# Mutating a nanobody against an MmcQ/YjbR family protein

The starting design is a nanobody that rests all three CDR loops on its target, an MmcQ/YjbR family DNA-binding protein from Coriobacteriia.

Target: MTDAELYRVALDSALELPGSVAGCFSDGWEDVRVCGKWFALLTDHGGQLVNLKAEPDDVLELTHAYPSITPGYHMNKRHWVSLRAGEDLDEALVRRLVTDSYLLVVSKLPKRLRPVDPDSFPRG

Starting binder: QLQLVESGGGLVQPGGSLRLSCEASGFDDDDNNMGWYRQAPGKQRELVAYIILTSFTGYADSVKGRFTISRDNAKNTVYLQMNSLRPEDTAIYYCAKSDNSYFLSGELYWGKGTPVTVSS

Numbering is sequential along each chain, with no antibody scheme. Every structure here is modelled, and every effect on binding comes from a computed score rather than an experiment.

In the binder's acidic CDR1, Asp29 forms a salt bridge with target Lys37, while Asp28 and Asp30 lie against target Lys108 and Asn76. In CDR2, Ile52, Leu53 and Phe56 cover the target's aromatic patch of Phe25, Trp29 and Trp38, and Thr54 hydrogen-bonds to target His74. In CDR3, Ser101 hydrogen-bonds to the target backbone at Gly36 and Trp38.

## Step 1: glycine in place of Asn100

What does removing this CDR3 side chain do?

Result: Predicted binding is weaker, so Asn100 stays. The asparagine rests against target Gly36, whereas the glycine variant cannot be placed reliably. Lost packing or a floppier loop could be responsible.

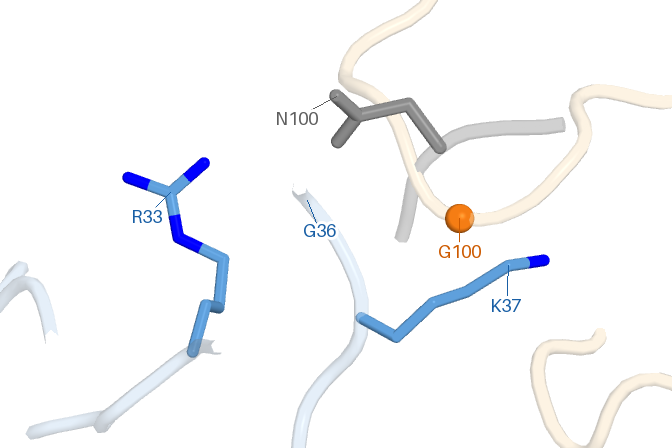
Glycine (orange) in place of Asn100 (gray), overlaid on the earlier pose, with target Arg33, Gly36 and Lys37 in blue. These views use one predicted model apiece and draw its polar contacts as dashes; the discussion ignores those that don't recur across predictions.

## Step 2: leucine in place of Ser55

How does a larger, nonpolar residue fare here in CDR2?

Result: Predicted binding is unchanged, and serine remains. Serine only grazes target His74, while leucine packs against both it and target Trp29. The extra contact brings no evident benefit.

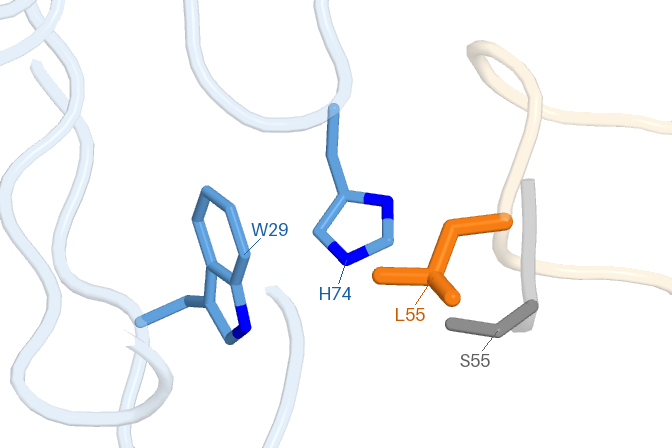
Leucine in place of Ser55, with target Trp29 and His74.

## Step 3: glutamate in place of Asp99

Does the length of this CDR3 acid matter?

Result: The variant is equivalent by the score and is not kept. Either residue hydrogen-bonds to target Lys37 through its own backbone, which probably makes side-chain length unimportant.

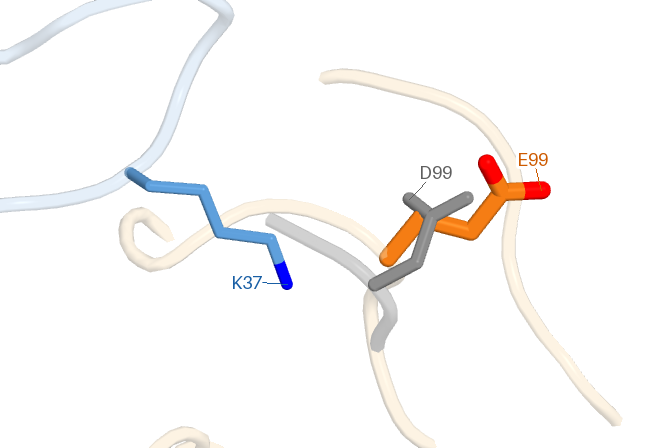
Glutamate in place of Asp99, with target Lys37.

## Step 4: tyrosine in place of Asp28

What happens when this CDR1 acid becomes aromatic?

Result: The two designs tie in silico, and Asp28 stays. Tyrosine preserves the packing against target Lys108 and adds a hydrogen bond to its backbone. That may merely offset losing a negative charge near the lysine.

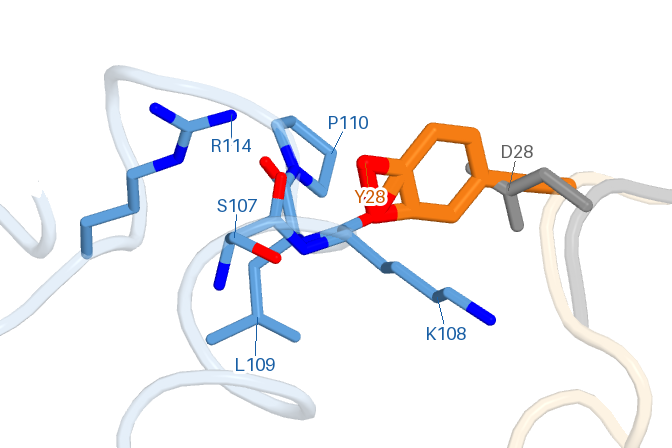
Tyrosine in place of Asp28, with the old binder overlaid on the new pose near target Lys108, Pro110 and Arg114.

## Step 5: lysine in place of Gly58

What follows from adding a long, basic side chain in CDR2?

Result: The mutation is predicted to stabilize the complex and is carried forward. Neither residue touches the target steadily, but binder Tyr102 now packs against target Asp31 and Trp38 and hydrogen-bonds to the backbone of target Cys24. The effect seems indirect: replacing a flexible glycine may help the loops settle.

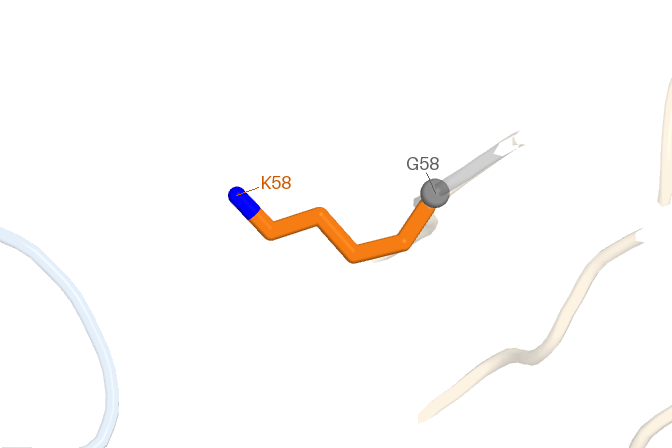
Lysine in place of Gly58, with no target residue near enough to draw.

## Step 6: glutamate in place of Ser105

How does a negative charge here in CDR3 affect the complex?

Result: Predicted binding is stronger, and Glu105 joins Lys58 in the best design so far. Serine has no lasting target contact, whereas glutamate forms a salt bridge with target Arg33. Its reach and complementary charge likely explain the gain.

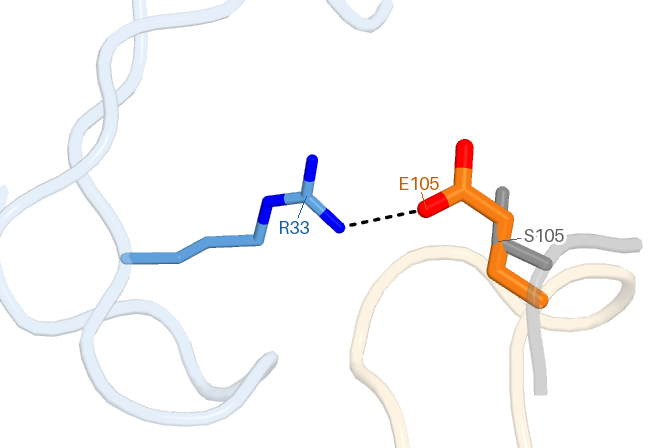
Glutamate in place of Ser105, with target Arg33.

## Step 7: threonine in place of Asp28, isoleucine of Phe56, aspartate of Ser101, glutamine of Tyr102

What comes of changing all three loops together?

Result: The variant underperforms by a wide margin in silico and is dropped. It has no dependable pose. The mutations remove Asp28, by now salt-bridged to target Lys108, and both rings that lie against target Phe25. They also put a charge where Ser101 meets the target backbone. No one mutation can be blamed.

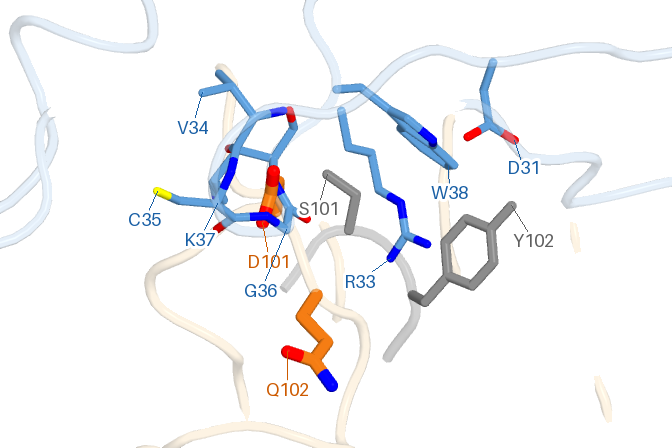
Glutamine in place of Tyr102 and aspartate in place of Ser101, overlaid on the earlier pose near target Asp31, Arg33, Gly36 and Trp38.

## Step 8: aspartate in place of Asn32

Does another acid in CDR1 make a difference?

Result: Predicted binding is unchanged, and the mutation is set aside. Neither residue engages the target consistently, so the charge appears to lack a partner here. Binder Asp30 loses a hydrogen bond to target Trp80, with no apparent net cost.

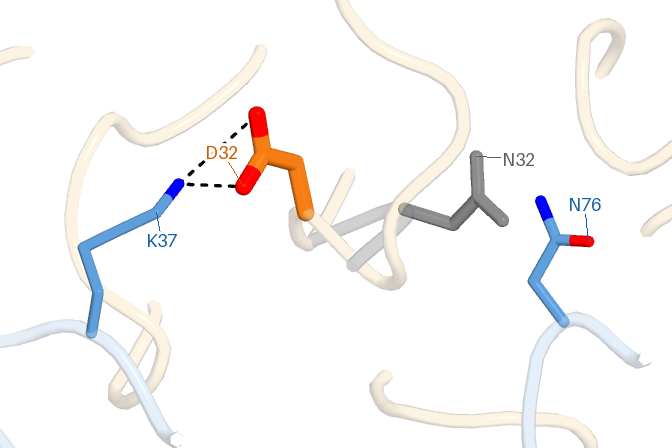
Aspartate in place of Asn32, with target Lys37 and Asn76.

## Step 9: tyrosine in place of Asp28, aspartate of Leu53, leucine of Ser101, glutamate of Tyr102

What does redistributing acidic and hydrophobic side chains do?

Result: Predicted binding is greatly reduced, and nothing is kept. The variant's placement is uncertain. Binder Leu53 normally nestles against target Phe25, Trp38 and Met75, a poor environment for a charge, and glutamate at binder position 102 could repel target Asp31. Both are plausible causes, but neither is tested alone.

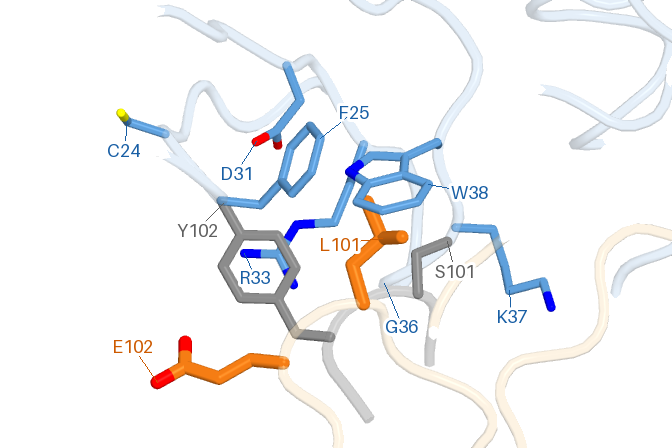
Glutamate in place of Tyr102 and leucine in place of Ser101, overlaid on the earlier pose near target Phe25, Asp31, Gly36 and Trp38.

## Step 10: proline in place of Ser55, glutamate of Asp99, glycine of both Ser101 and Glu105

How does the design respond to altered loop flexibility and charge?

Result: It is far inferior by the score and is discarded. No trustworthy pose emerges. Glycines cannot supply the salt bridge to target Arg33 or serine's side-chain hydrogen bonds to the target backbone, and they may loosen CDR3. Proline could also disturb CDR2, where Ser55 now hydrogen-bonds to target His74.

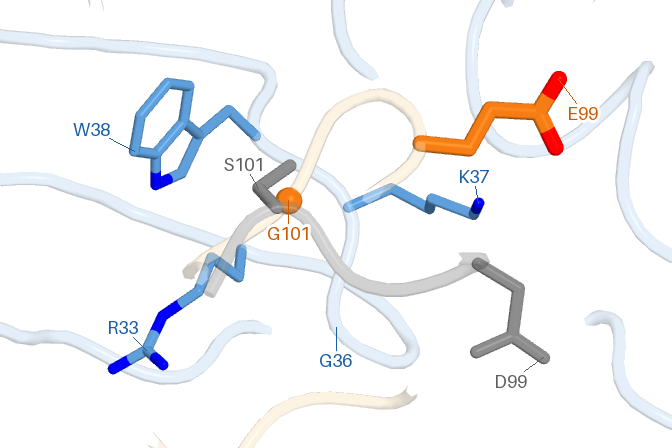
Glycine in place of Ser101 and glutamate in place of Asp99, with target Arg33, Gly36, Lys37 and Trp38.

## Step 11: leucine in place of Ile52

Does the branching of this CDR2 side chain matter?

Result: The variant matches the best design so far in silico and is not adopted. Both isomers lean on target Trp38, which seems to accept either nonpolar shape.

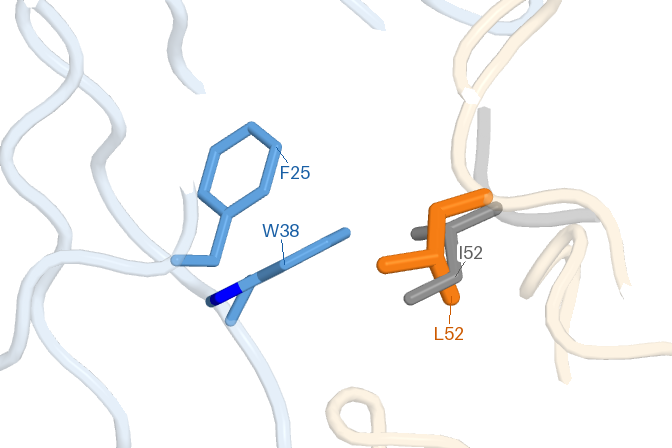
Leucine in place of Ile52, with target Phe25 and Trp38.

## Step 12: glutamate in place of Asn33, valine of Ser55, glutamine of Lys58, glutamate of Asp99

How does this more negatively charged combination fare?

Result: It is predicted to destabilize the complex severely and is rejected. The model cannot settle on a pose, and the old contacts explain little: of these residues, only Ser55 has a clear interaction, its hydrogen bond to target His74. Losing the indirect benefit of Lys58 may contribute.

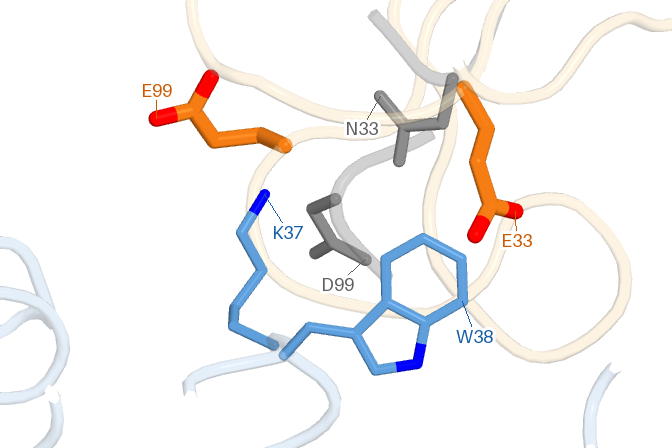
Glutamates in place of Asn33 and Asp99, overlaid on the earlier pose near target Lys37 and Trp38.

## Step 13: threonine in place of Ser101

What does one added methyl group do here in CDR3?

Result: Predicted binding is much weaker, so Ser101 stays. Threonine retains the hydrogen bonds to target Gly36 and still lies against target Trp38, but loses the bond to that tryptophan's backbone. Elsewhere, binder Asp28 loses its salt bridge to target Lys108, Asp30 its hydrogen bond to target Trp80, and Thr54 its packing against target His74. The methyl probably crowds a tight site and shifts the binder.

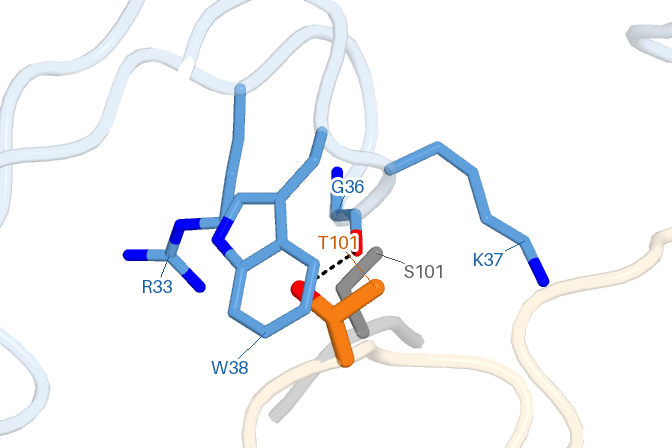
Threonine in place of Ser101, with target Arg33, Gly36, Lys37 and Trp38.

## Step 14: leucine in place of Asp29, proline of both Ile52 and Thr54, tryptophan of Phe56

What is the effect of reshaping CDR1 and CDR2 this way?

Result: The variant heavily underperforms in silico and is abandoned. Its position on the target is unresolved. Leucine cannot maintain the salt bridge to target Lys37, and the prolines may distort the stretch that meets target Trp38 and His74. The larger ring's effect cannot be separated from these.

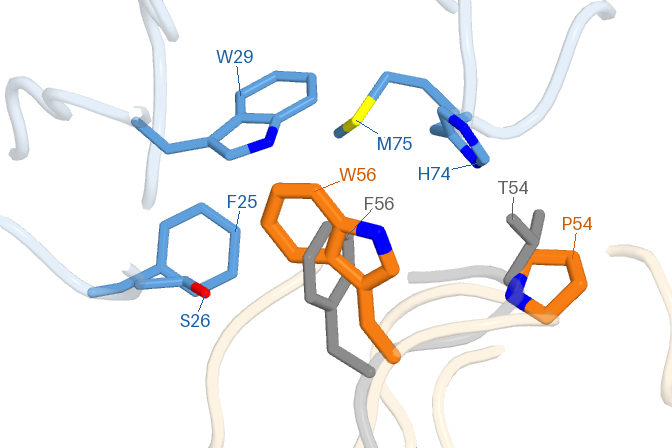
Tryptophan in place of Phe56 and proline in place of Thr54, with target Phe25, Ser26, Trp29, His74 and Met75.

## Step 15: glycine in place of Asp31, valine of Ile52, leucine of Asp99, asparagine of Tyr102

How do these mutations across the three loops add up?

Result: Predicted binding is sharply reduced, and the best design so far stands. The variant finds no convincing pose. It gives up binder Asp31, salt-bridged to target Lys37, and the tyrosine ring that contacts target Phe25, Asp31, Arg33 and Trp38. Either loss could matter.

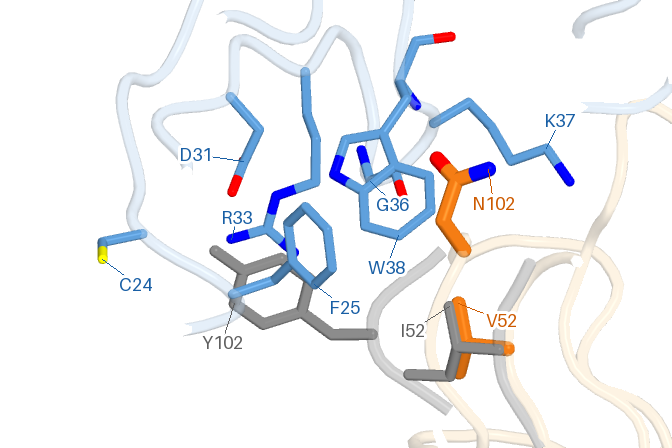
Asparagine in place of Tyr102 and valine in place of Ile52, overlaid on the earlier pose near target Phe25, Asp31, Arg33 and Trp38.

## Step 16: aspartate in place of Asn32, threonine of Asn33, leucine of Ile52, valine of Ser55

What happens when these CDR1 and CDR2 mutations are combined?

Result: The variant outperforms the best design so far in silico, and all four mutations are carried forward. Asp32 forms a salt bridge with target Lys37, while Thr33 has no steady partner. Leu52 only brushes target Phe25 and Trp38, and Val55 packs against target His74 where serine made a hydrogen bond.

Elsewhere, binder Asp29 gains a salt bridge to target Lys53, Asp30 switches its hydrogen bond from target Trp80 to Asn76, and Leu53 reaches target Leu41. Binder Thr54 loses a hydrogen bond to target His74. Since Asp32 and Leu52 are each neutral alone, the gain may reflect a joint resettling of both loops.

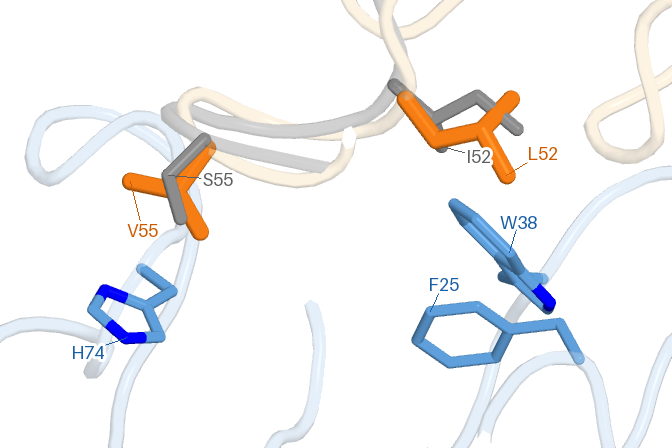
Leucine in place of Ile52 and valine in place of Ser55, with target Phe25, Trp38 and His74.

## Step 17: asparagine in place of both Asp32 and Thr33, glycine of Val55, glutamate of Asp99

How does the original CDR1 fare alongside two other mutations?

Result: The variant is markedly inferior by the score and is not kept. Binder position 32 loses its salt bridge to target Lys37, and Gly55 scarcely reaches target His74. Binder Asp30 loses its bond to target Asn76, and Leu53 slips off target Phe25 and Leu41. New contacts, from the Glu99 backbone to target Lys37 and from Thr54 to target Trp38, apparently cannot compensate.

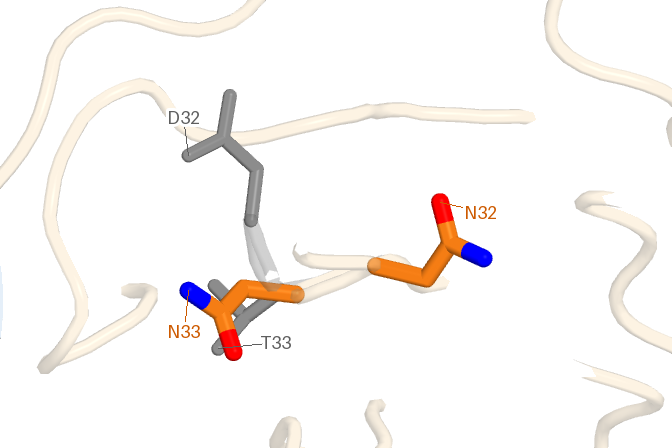
Asparagines in place of Asp32 and Thr33, with the old binder overlaid on the new pose and no target residue near enough to draw.

## Step 18: phenylalanine in place of Asp32

What does an aromatic ring do at this CDR1 position?

Result: Predicted binding is reduced, so Asp32 stays. Phenylalanine forfeits the salt bridge to target Lys37 and only skims target Asn76. This suggests the acid contributes in its present surroundings, although it makes no difference in step 8.

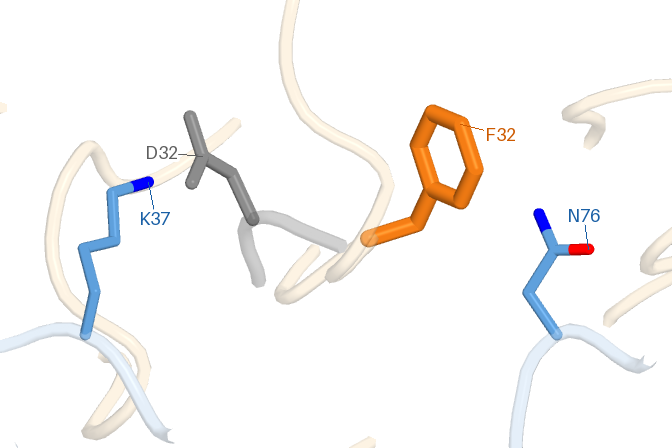
Phenylalanine in place of Asp32, with target Lys37 and Asn76.

## The final design

The best design overall comes from step 16 and carries Asp32, Thr33, Leu52, Val55, Lys58 and Glu105. Its predicted binding is far stronger than the starting design's, though its modelled interface is only moderately certain.

Final binder: QLQLVESGGGLVQPGGSLRLSCEASGFDDDDDTMGWYRQAPGKQRELVAYILLTVFTKYADSVKGRFTISRDNAKNTVYLQMNSLRPEDTAIYYCAKSDNSYFLEGELYWGKGTPVTVSS

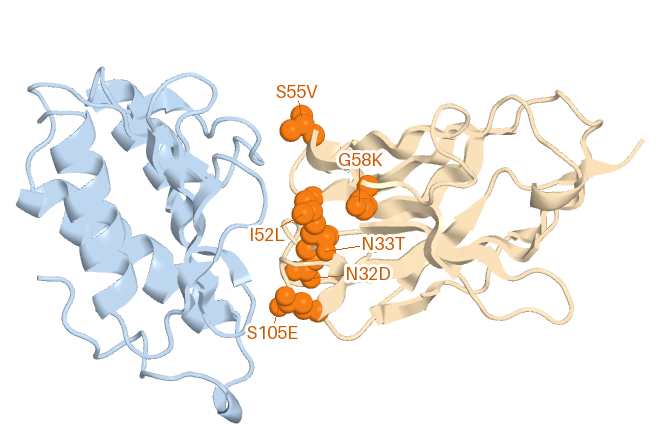
The whole final complex, with the target pale blue, the binder pale orange and side chains that differ from the start as orange spheres.

## What this target wants from a binder

In CDR3, the predictions favor a small serine at 101, hydrogen-bonded to the backbone of target Gly36 and Trp38. Even threonine is very costly there. They also favor asparagine over glycine at 100, and glutamate at 105 to reach target Arg33. Binder Tyr102 offers both a packing ring and hydrogen bonding, and every variant lacking it fares badly, though it is never mutated alone.

In CDR2, they favor nonpolar side chains, chiefly Leu53 and Phe56, over the target's aromatic patch. Position 52 accepts leucine or isoleucine, and lysine is preferred to glycine at 58 despite making no steady contact.

In CDR1, they favor aspartates at 29, 31 and 32 facing target Lys37 and Lys53, with the value of Asp32 depending on the accompanying mutations. Binder Asp30 adds a hydrogen bond to target Asn76.

The clearest things to avoid are extra bulk at 101, glycine at 100 and phenylalanine at 32. Charge at 53, prolines in CDR2 and removal of the rings at 56 and 102 are also suspect, though that evidence comes only from combined mutations.